Student: The one phenylalanine in this site sits on a strand, just ahead of an aspartate and two prolines. It belongs to our target, a DUF4242 domain-containing protein from a Gemmatimonadales bacterium.

Target: MADVILERSFDPPLTDELLTELTHRFSPCLDRNGVRWIRSHLSKDRRRLICHFQAPDAGALRSALRQARIEHERVWSSRILEP

Starting nanobody: EVQLQASGGGFVQPGGSLRLSCAASGSTDSRYFVGWFRQAPGKEREFVSAIISSKGDASYYADSVKGRFTISRDNSKNTVYLQMNSLRAEDTATYYCAPYFGVNKNSKYDYWGQGTQVTVSS

Predicted starting complex, target first:
């Protein structure tokens, strides 16, 4: 399993209702590709979102995004660094 | 799958008004999240307005149209409207409506259709 980062932007800002809809749309595609959502960080202006997933690889997350027809800025593999 | 069709464009003088319509067919769930975009020749497509609430109380506008355009929804007709007032030459473009899923103006998951032409000239 790899730690994969998804970067997204929103204009207009991400509402809670849109987030709920996107989550419902994305969840079955995540499950199909073996991708687990760990956490996300939403900017205070609600325009930028960084999501952390655990997945077989970055390709698995890209496949889930494509199947769900969800736009993104970037997807990249990462390592966790802790203090 | 939802299909959205924009209509209501035309020729108008500066300062005039038009109302665009976005009619939905197919799945009704995504019609609550409708965005308007426009593209002038030789320019990138740009965000105009969005309604991203089932009640219509979350309406958003690009700064360039704020105060002049109003987005609204008539759920009984399965239609979203864009009322465009105080039109200017720079509003001339093809206008598109699309299901809004946090897409940006350069989305490759394109629901744009043919759009409707708005021309503002003297």
């Amino acid at each position: 399993m790899a730690d994969v980062i998804l970067e997204r932007s929103f204009d207009p800002p991400l509402t809670d209702e849109l987030l709920t809809e996107l989550t419902h749309r994305f969840s079955p595609c995540l499950d199909r590709n073996g991708v687990r959502w760990i956490r996300s960080h939403l900017s205070k202006d609600r325009r930028r979102l960084i999501c952390h997933f655990q997945a077989p690889d970055a390709g698995a997350l890209r496949s889930a995004l494509r199947q769900a027809r969800i736009e993104h800025e970037r997807v990249w593999s990462s390592r966790i660094l802790e203090p | 799958e939802v299909q959205l069709q924009a209509s209501g464009g035309g020729f108008v003088q500066p300062g005039g008004s038009l109302r665009l319509s976005c009619a939905a067919s197919g799945s009704t769930d995504s019609r609550y999240f409708v965005g308007w975009f426009r593209q002038a020749p030789g320019k990138e497509r740009e965000f105009v307005s969005a309604i991203i609430s089932s009640k219509g109380d979350a309406s958003y506008y690009a700064d360039s149209v704020k105060g002049r355009f109003t987005i609204s929804r008539d759920n009984s007709k399965n239609t979203v409207y864009l009322q465009m007032n105080s039109l200017r030459a720079e509003d001339t473009a093809t206008y598109y409506c699309a299901p809004y899923f946090g897409v940006n103006k350069n989305s490759k998951y394109d629901y744009w259709g043919q759009g409707t032409q708005v021309t503002v000239s003297s």

How should I read the trials?

Tutor: Every structure and every change in binding is a prediction, not a measurement. Numbering runs sequentially along each chain, without an antibody scheme. Replacements are always in the binder, and each trial is compared with the working design, the best so far.

Student: What does I52Q+S54A+Y111H do, in CDR2 and CDR3?

Tutor: The starting design has no reliable pose, so the old residues have no contacts to describe. The variant comes out behind in the prediction. It too lacks a reliable pose, leaving no structural explanation.

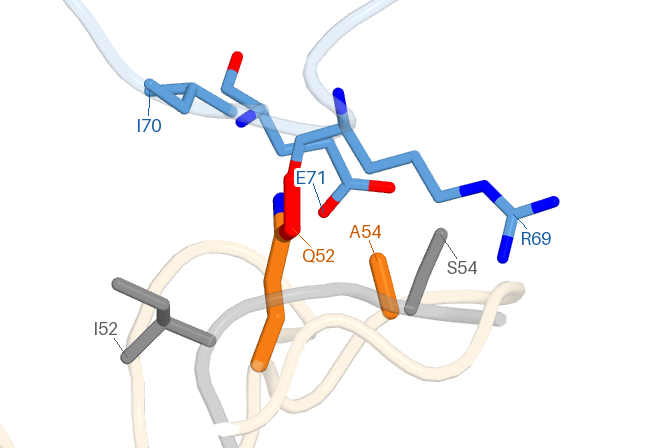
I52Q+S54A near target R69, I70 and E71, with the old binder laid onto the new pose, old side chains gray, new ones orange and target residues blue. Dashes in these pictures mark polar contacts in a single prediction; the description keeps to bonds found in a majority of the models.

Student: And F101D+V103G+K105Q, all in CDR3?

Tutor: Again, the old contacts are unknown. This set is predicted to stabilize the complex and becomes the working design. D101 forms a salt bridge and a backbone hydrogen bond with target R8, rests against I70 and bonds to the backbone of E71, despite that residue's like charge. G103 only grazes the target, and Q105 makes no lasting contact. The aspartate plausibly anchors the loop, though three residues change together.

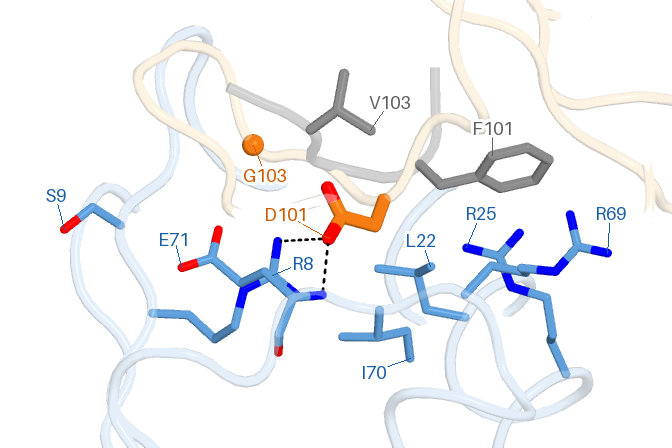
F101D+V103G with target R8, S9, I70 and E71.

Student: What about F33Y+D101A+N104S?

Tutor: F33, in CDR1, lies against the target's helical E21 and R25, D101 holds R8, and N104 has no stable partner. The trio comes out behind in the prediction, with no dependable pose. Alanine cannot form the salt bridge, which may be the cost.

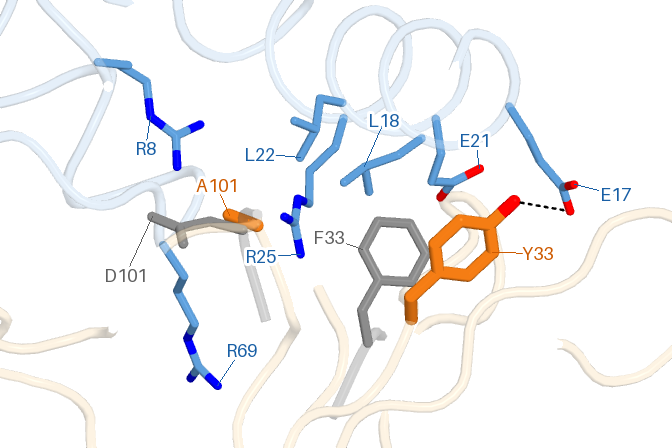
D101A+F33Y with target R8, E21 and R25.

Student: How does G102H+K108R fare?

Tutor: G102 skims target R8 through D11 and L18, while K108 just reaches E73. The pair is predicted to destabilize the complex greatly, and the pose becomes uncertain. Perhaps a glycine so near the target leaves no room for a ring.

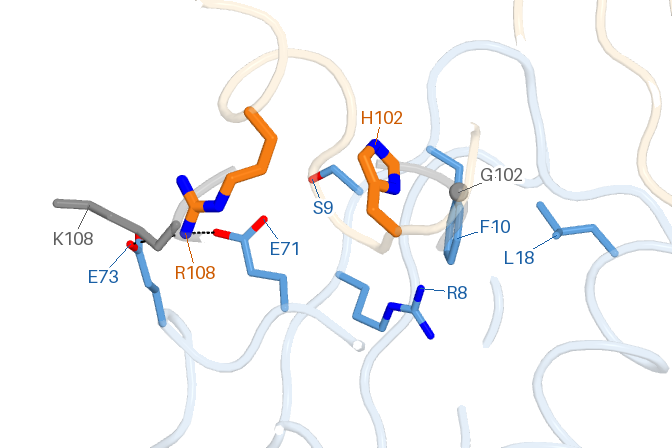
G102H+K108R with target R8, F10, L18 and E73.

Student: Next is F33V+D101E+N104R.

Tutor: F33 leans on target E21 and R25, D101 pairs with R8, and N104 is unengaged. This comes out behind in the prediction, without a trustworthy pose. Glutamate keeps the charge, but its extra carbon might misplace it; the other replacements could also be responsible.

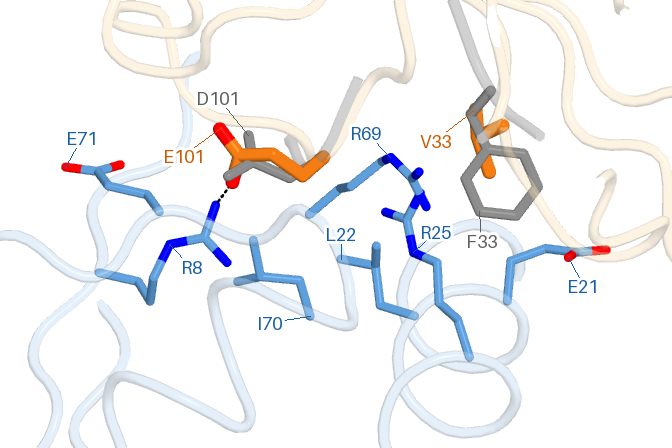
D101E+F33V with target R8, E21, R25 and E71.

Student: And F33V+N104T?

Tutor: We start from the same contacts, F33 on the target helix and N104 free. The prediction is essentially level, so the working design stays. V33 meets target L18 and E21, while T104 lies on S9 and F10 and bonds backbone to backbone with S9. The added contacts bring no net gain, perhaps because the two replacements offset each other.

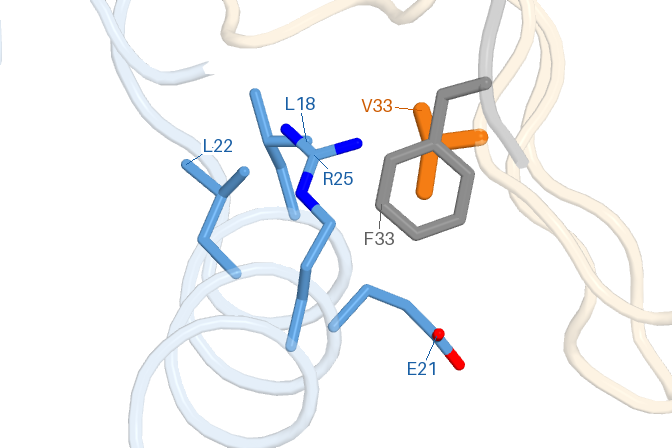
F33V with target L18, E21, L22 and R25.

Student: What happens with Y100E+D101E?

Tutor: Y100, in CDR3, rests on target L18 and bonds through its backbone to R25, and D101 grips R8. The variant comes out far behind in the prediction, and no clear pose emerges. An acid is probably a poor partner for leucine, although the longer acid at 101 may contribute.

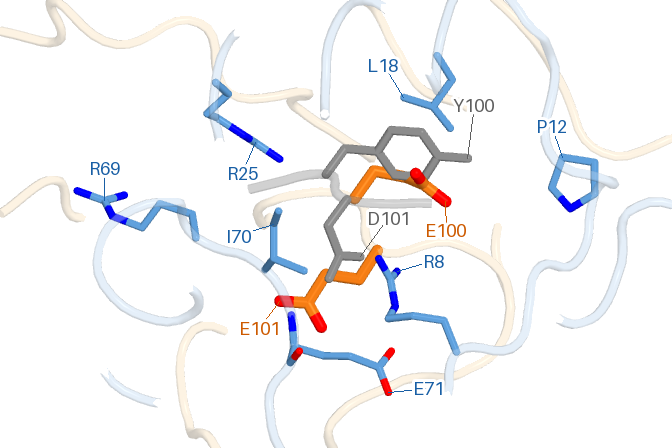
D101E+Y100E laid onto the earlier design's pose, with target R8, L18 and R25.

Student: What about S54R alone?

Tutor: S54, in CDR2, has no persistent target contact. The replacement is predicted to stabilize the complex and is carried forward. R54 makes a salt bridge with target E21 and a backbone hydrogen bond to E17, and binder Y109 now meets target E71. A long, positive side chain seems to suit this acidic stretch of helix.

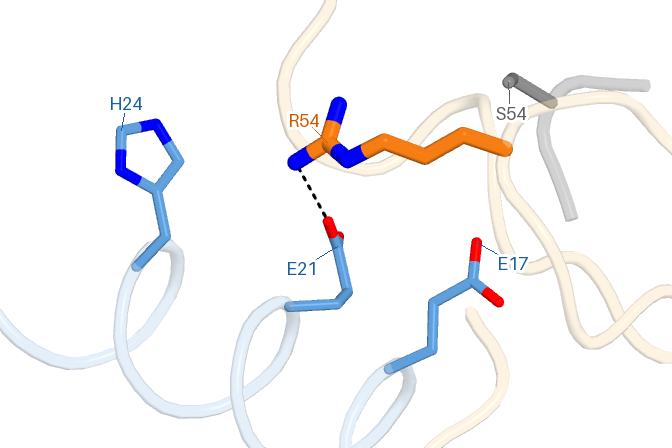
S54R with target E17, E21 and H24, the old binder laid onto the new pose.

Student: Then G102K+D110Y?

Tutor: G102 lightly touches target R8 through D11 and L18, and D110 forms a salt bridge with target R66. A large destabilization of the complex is predicted, with no reliable pose. Crowding at 102 would fit the histidine result, but losing the salt bridge could matter too.

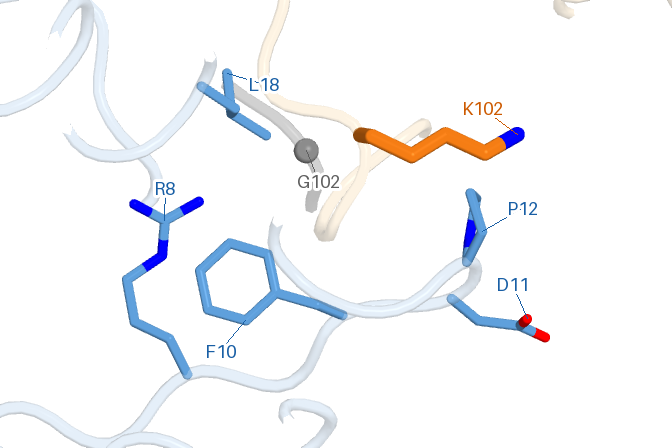
G102K with target R8, F10, D11 and L18.

Student: What does S30D do in CDR1?

Tutor: S30 only brushes target E21. The aspartate comes out behind in the prediction. It gains a salt bridge with target R69, but binder R54 loses its own with E21, and binder Y60 and P99 leave target P12 and R69. Despite some new packing elsewhere, the added charge pair apparently shifts the binder at a net cost.

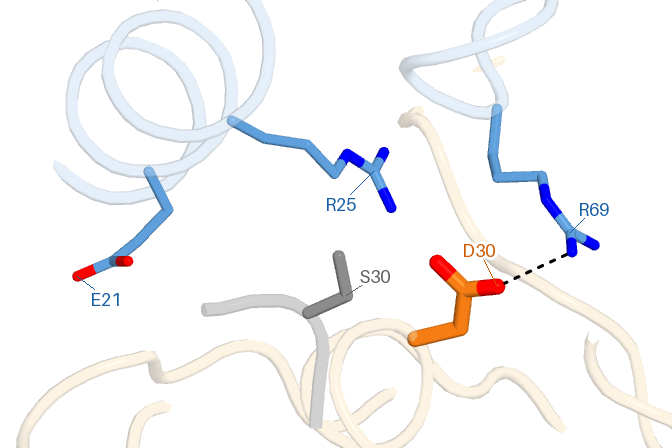
S30D with target E21, R25 and R69.

Student: And Y100V+Y109L?

Tutor: Y100 bonds through its backbone to target R25, and Y109 covers I70 and E71. Together the replacements are predicted to destabilize the complex severely, leaving the pose unresolved. Smaller aliphatic side chains may not fill the space of one or both rings.

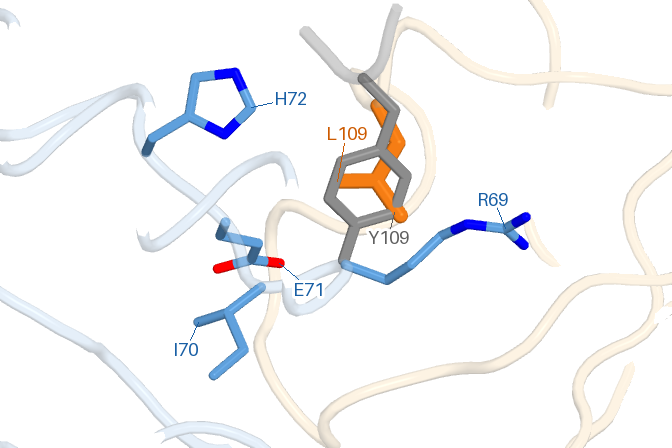
Y109L with target R69, I70, E71 and H72.

Student: How about F33Q+Y109Q?

Tutor: F33 now lies against target E17, L18 and E21, with Y109 on I70 and E71. This pair comes out ahead in the prediction and joins the working design. Q33 hydrogen-bonds to both E21 and R25, and Q109 still touches E71. Binder I52 also settles onto target E17 and L18, and Y60 bonds to T15. An amide both donates and accepts hydrogen bonds, which probably suits those opposite charges, but neither replacement is tested alone.

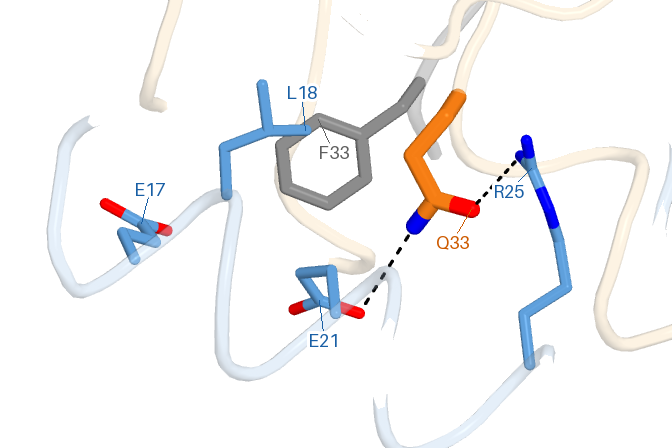
F33Q with target E17, L18, E21 and R25.

Student: What of N104T+N106Y?

Tutor: N104 grazes target S9 and E71, and N106 holds nothing steadily. The change is predicted to stabilize the complex, so we keep both. T104 lies along target S9, F10 and D11, pairing backbones with S9, while Y106 hardly reaches E71. Binder G102 gains a backbone pairing with D11 and Q105 a backbone bond to E71, though K108 loses one to E73. Threonine favors extended backbones and may help the loop follow the strand. Yet N104T with F33V is level, so its partner or the surrounding design may matter.

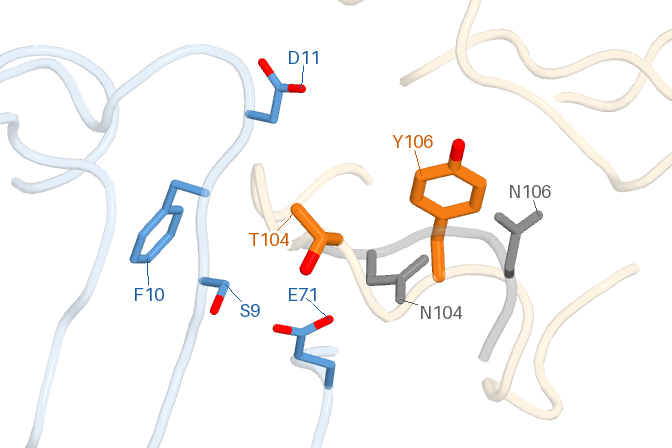
N104T+N106Y with target S9, F10, D11 and E71.

Student: And S53Y+T104Q+Y106I?

Tutor: S53 and Y106 make glancing contact with target E21 and E71 respectively, while T104 pairs with the strand. The set comes out far behind in the prediction. Y53 still only skims E21, and I106 has no steady partner. Q104 bonds to the backbone of target D11, but the backbone pairings at 104 and 102 disappear, and E21 trades its salt bridge with binder R54 for one with R31. Losing the strand pairing is a likely cause.

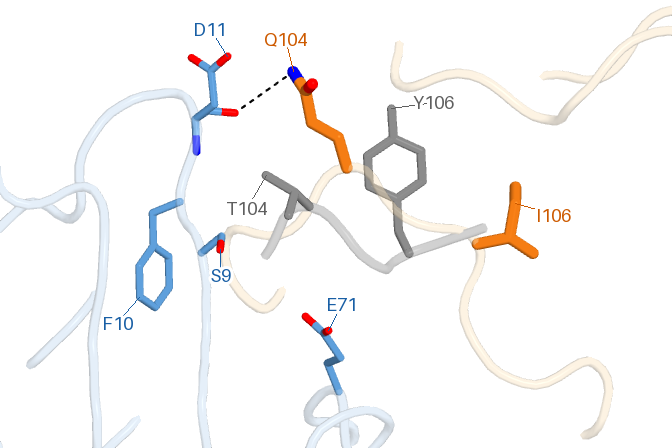
T104Q+Y106I with target S9, F10, D11 and E71.

Student: What about Y100R+K108R?

Tutor: Y100 sits on target L18 and bonds to R25, and K108 lies against E73. These replacements are predicted to destabilize the complex sharply, and no convincing pose remains. Arginine at 100 would bring positive charge near R25, though K108R, present in an earlier large loss, cannot be cleared.

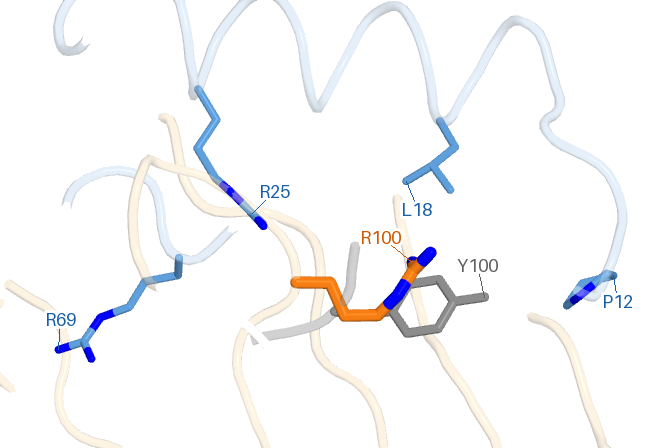
Y100R laid onto the earlier design's pose, with target L18, R25 and R69.

Student: And R54K+Y100D?

Tutor: R54 has its salt bridge with target E21, and Y100 its contacts with L18 and R25. The pair comes out far behind in the prediction, again with an uncertain pose. Lysine preserves the charge, so suspicion falls on position 100. Acidic, basic and small aliphatic replacements there all accompany large losses, suggesting the ring matters, although none comes alone.

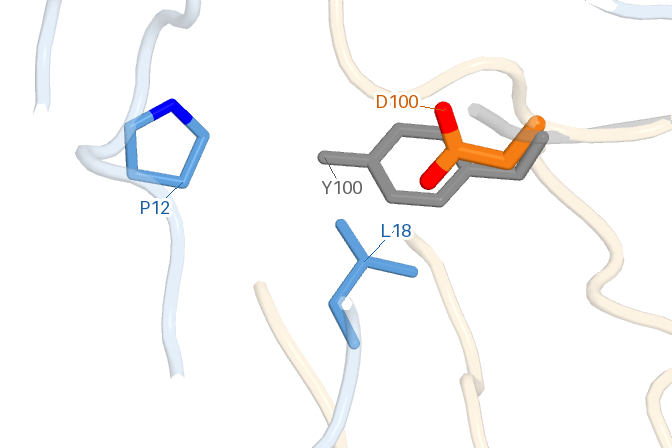
Y100D laid onto the earlier design's pose, with target P12 and L18.

Student: Which design is best overall?

Tutor: The one carrying F33Q+S54R+F101D+V103G+N104T+K105Q+N106Y+Y109Q. It comes out far ahead of the start in the prediction, with a confidently modelled interface.

Final design: EVQLQASGGGFVQPGGSLRLSCAASGSTDSRYQVGWFRQAPGKEREFVSAIISRKGDASYYADSVKGRFTISRDNSKNTVYLQMNSLRAEDTATYYCAPYDGGTQYSKQDYWGQGTQVTVSS

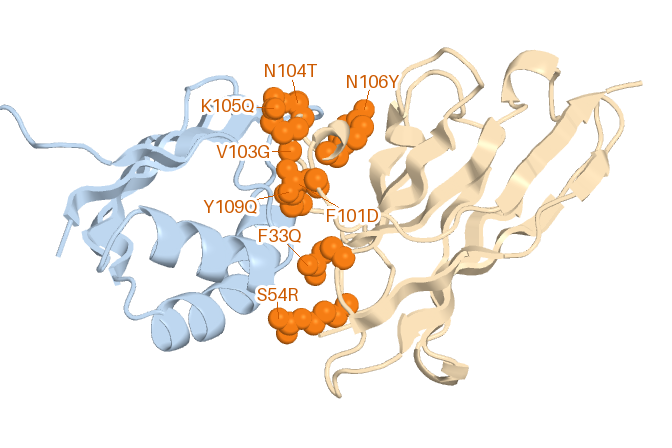
The whole final complex, with the target pale blue, the binder pale orange and side chains that differ from the start as orange spheres.

Student: So what does this target want from a binder?

Tutor: The predictions favor a CDR3 that follows the target's R8 to D11 stretch, with aspartate at 101 for R8, and glycine at 102 and threonine at 104 pairing backbones with D11 and S9. Against the target helix, they favor tyrosine at 100 on L18, glutamine at 33 bridging E21 and R25, and arginine at 54 for E21, the only gain traced to a single replacement. Binder I52 and Y60 add packing, and Q105 and Q109 meet target E71.

They disfavor aspartate at 30, whose new salt bridge comes at the expense of another. On the weaker evidence of combined replacements, they also argue against bulk at 102, removing the ring at 100, and shortening or lengthening the aspartate at 101.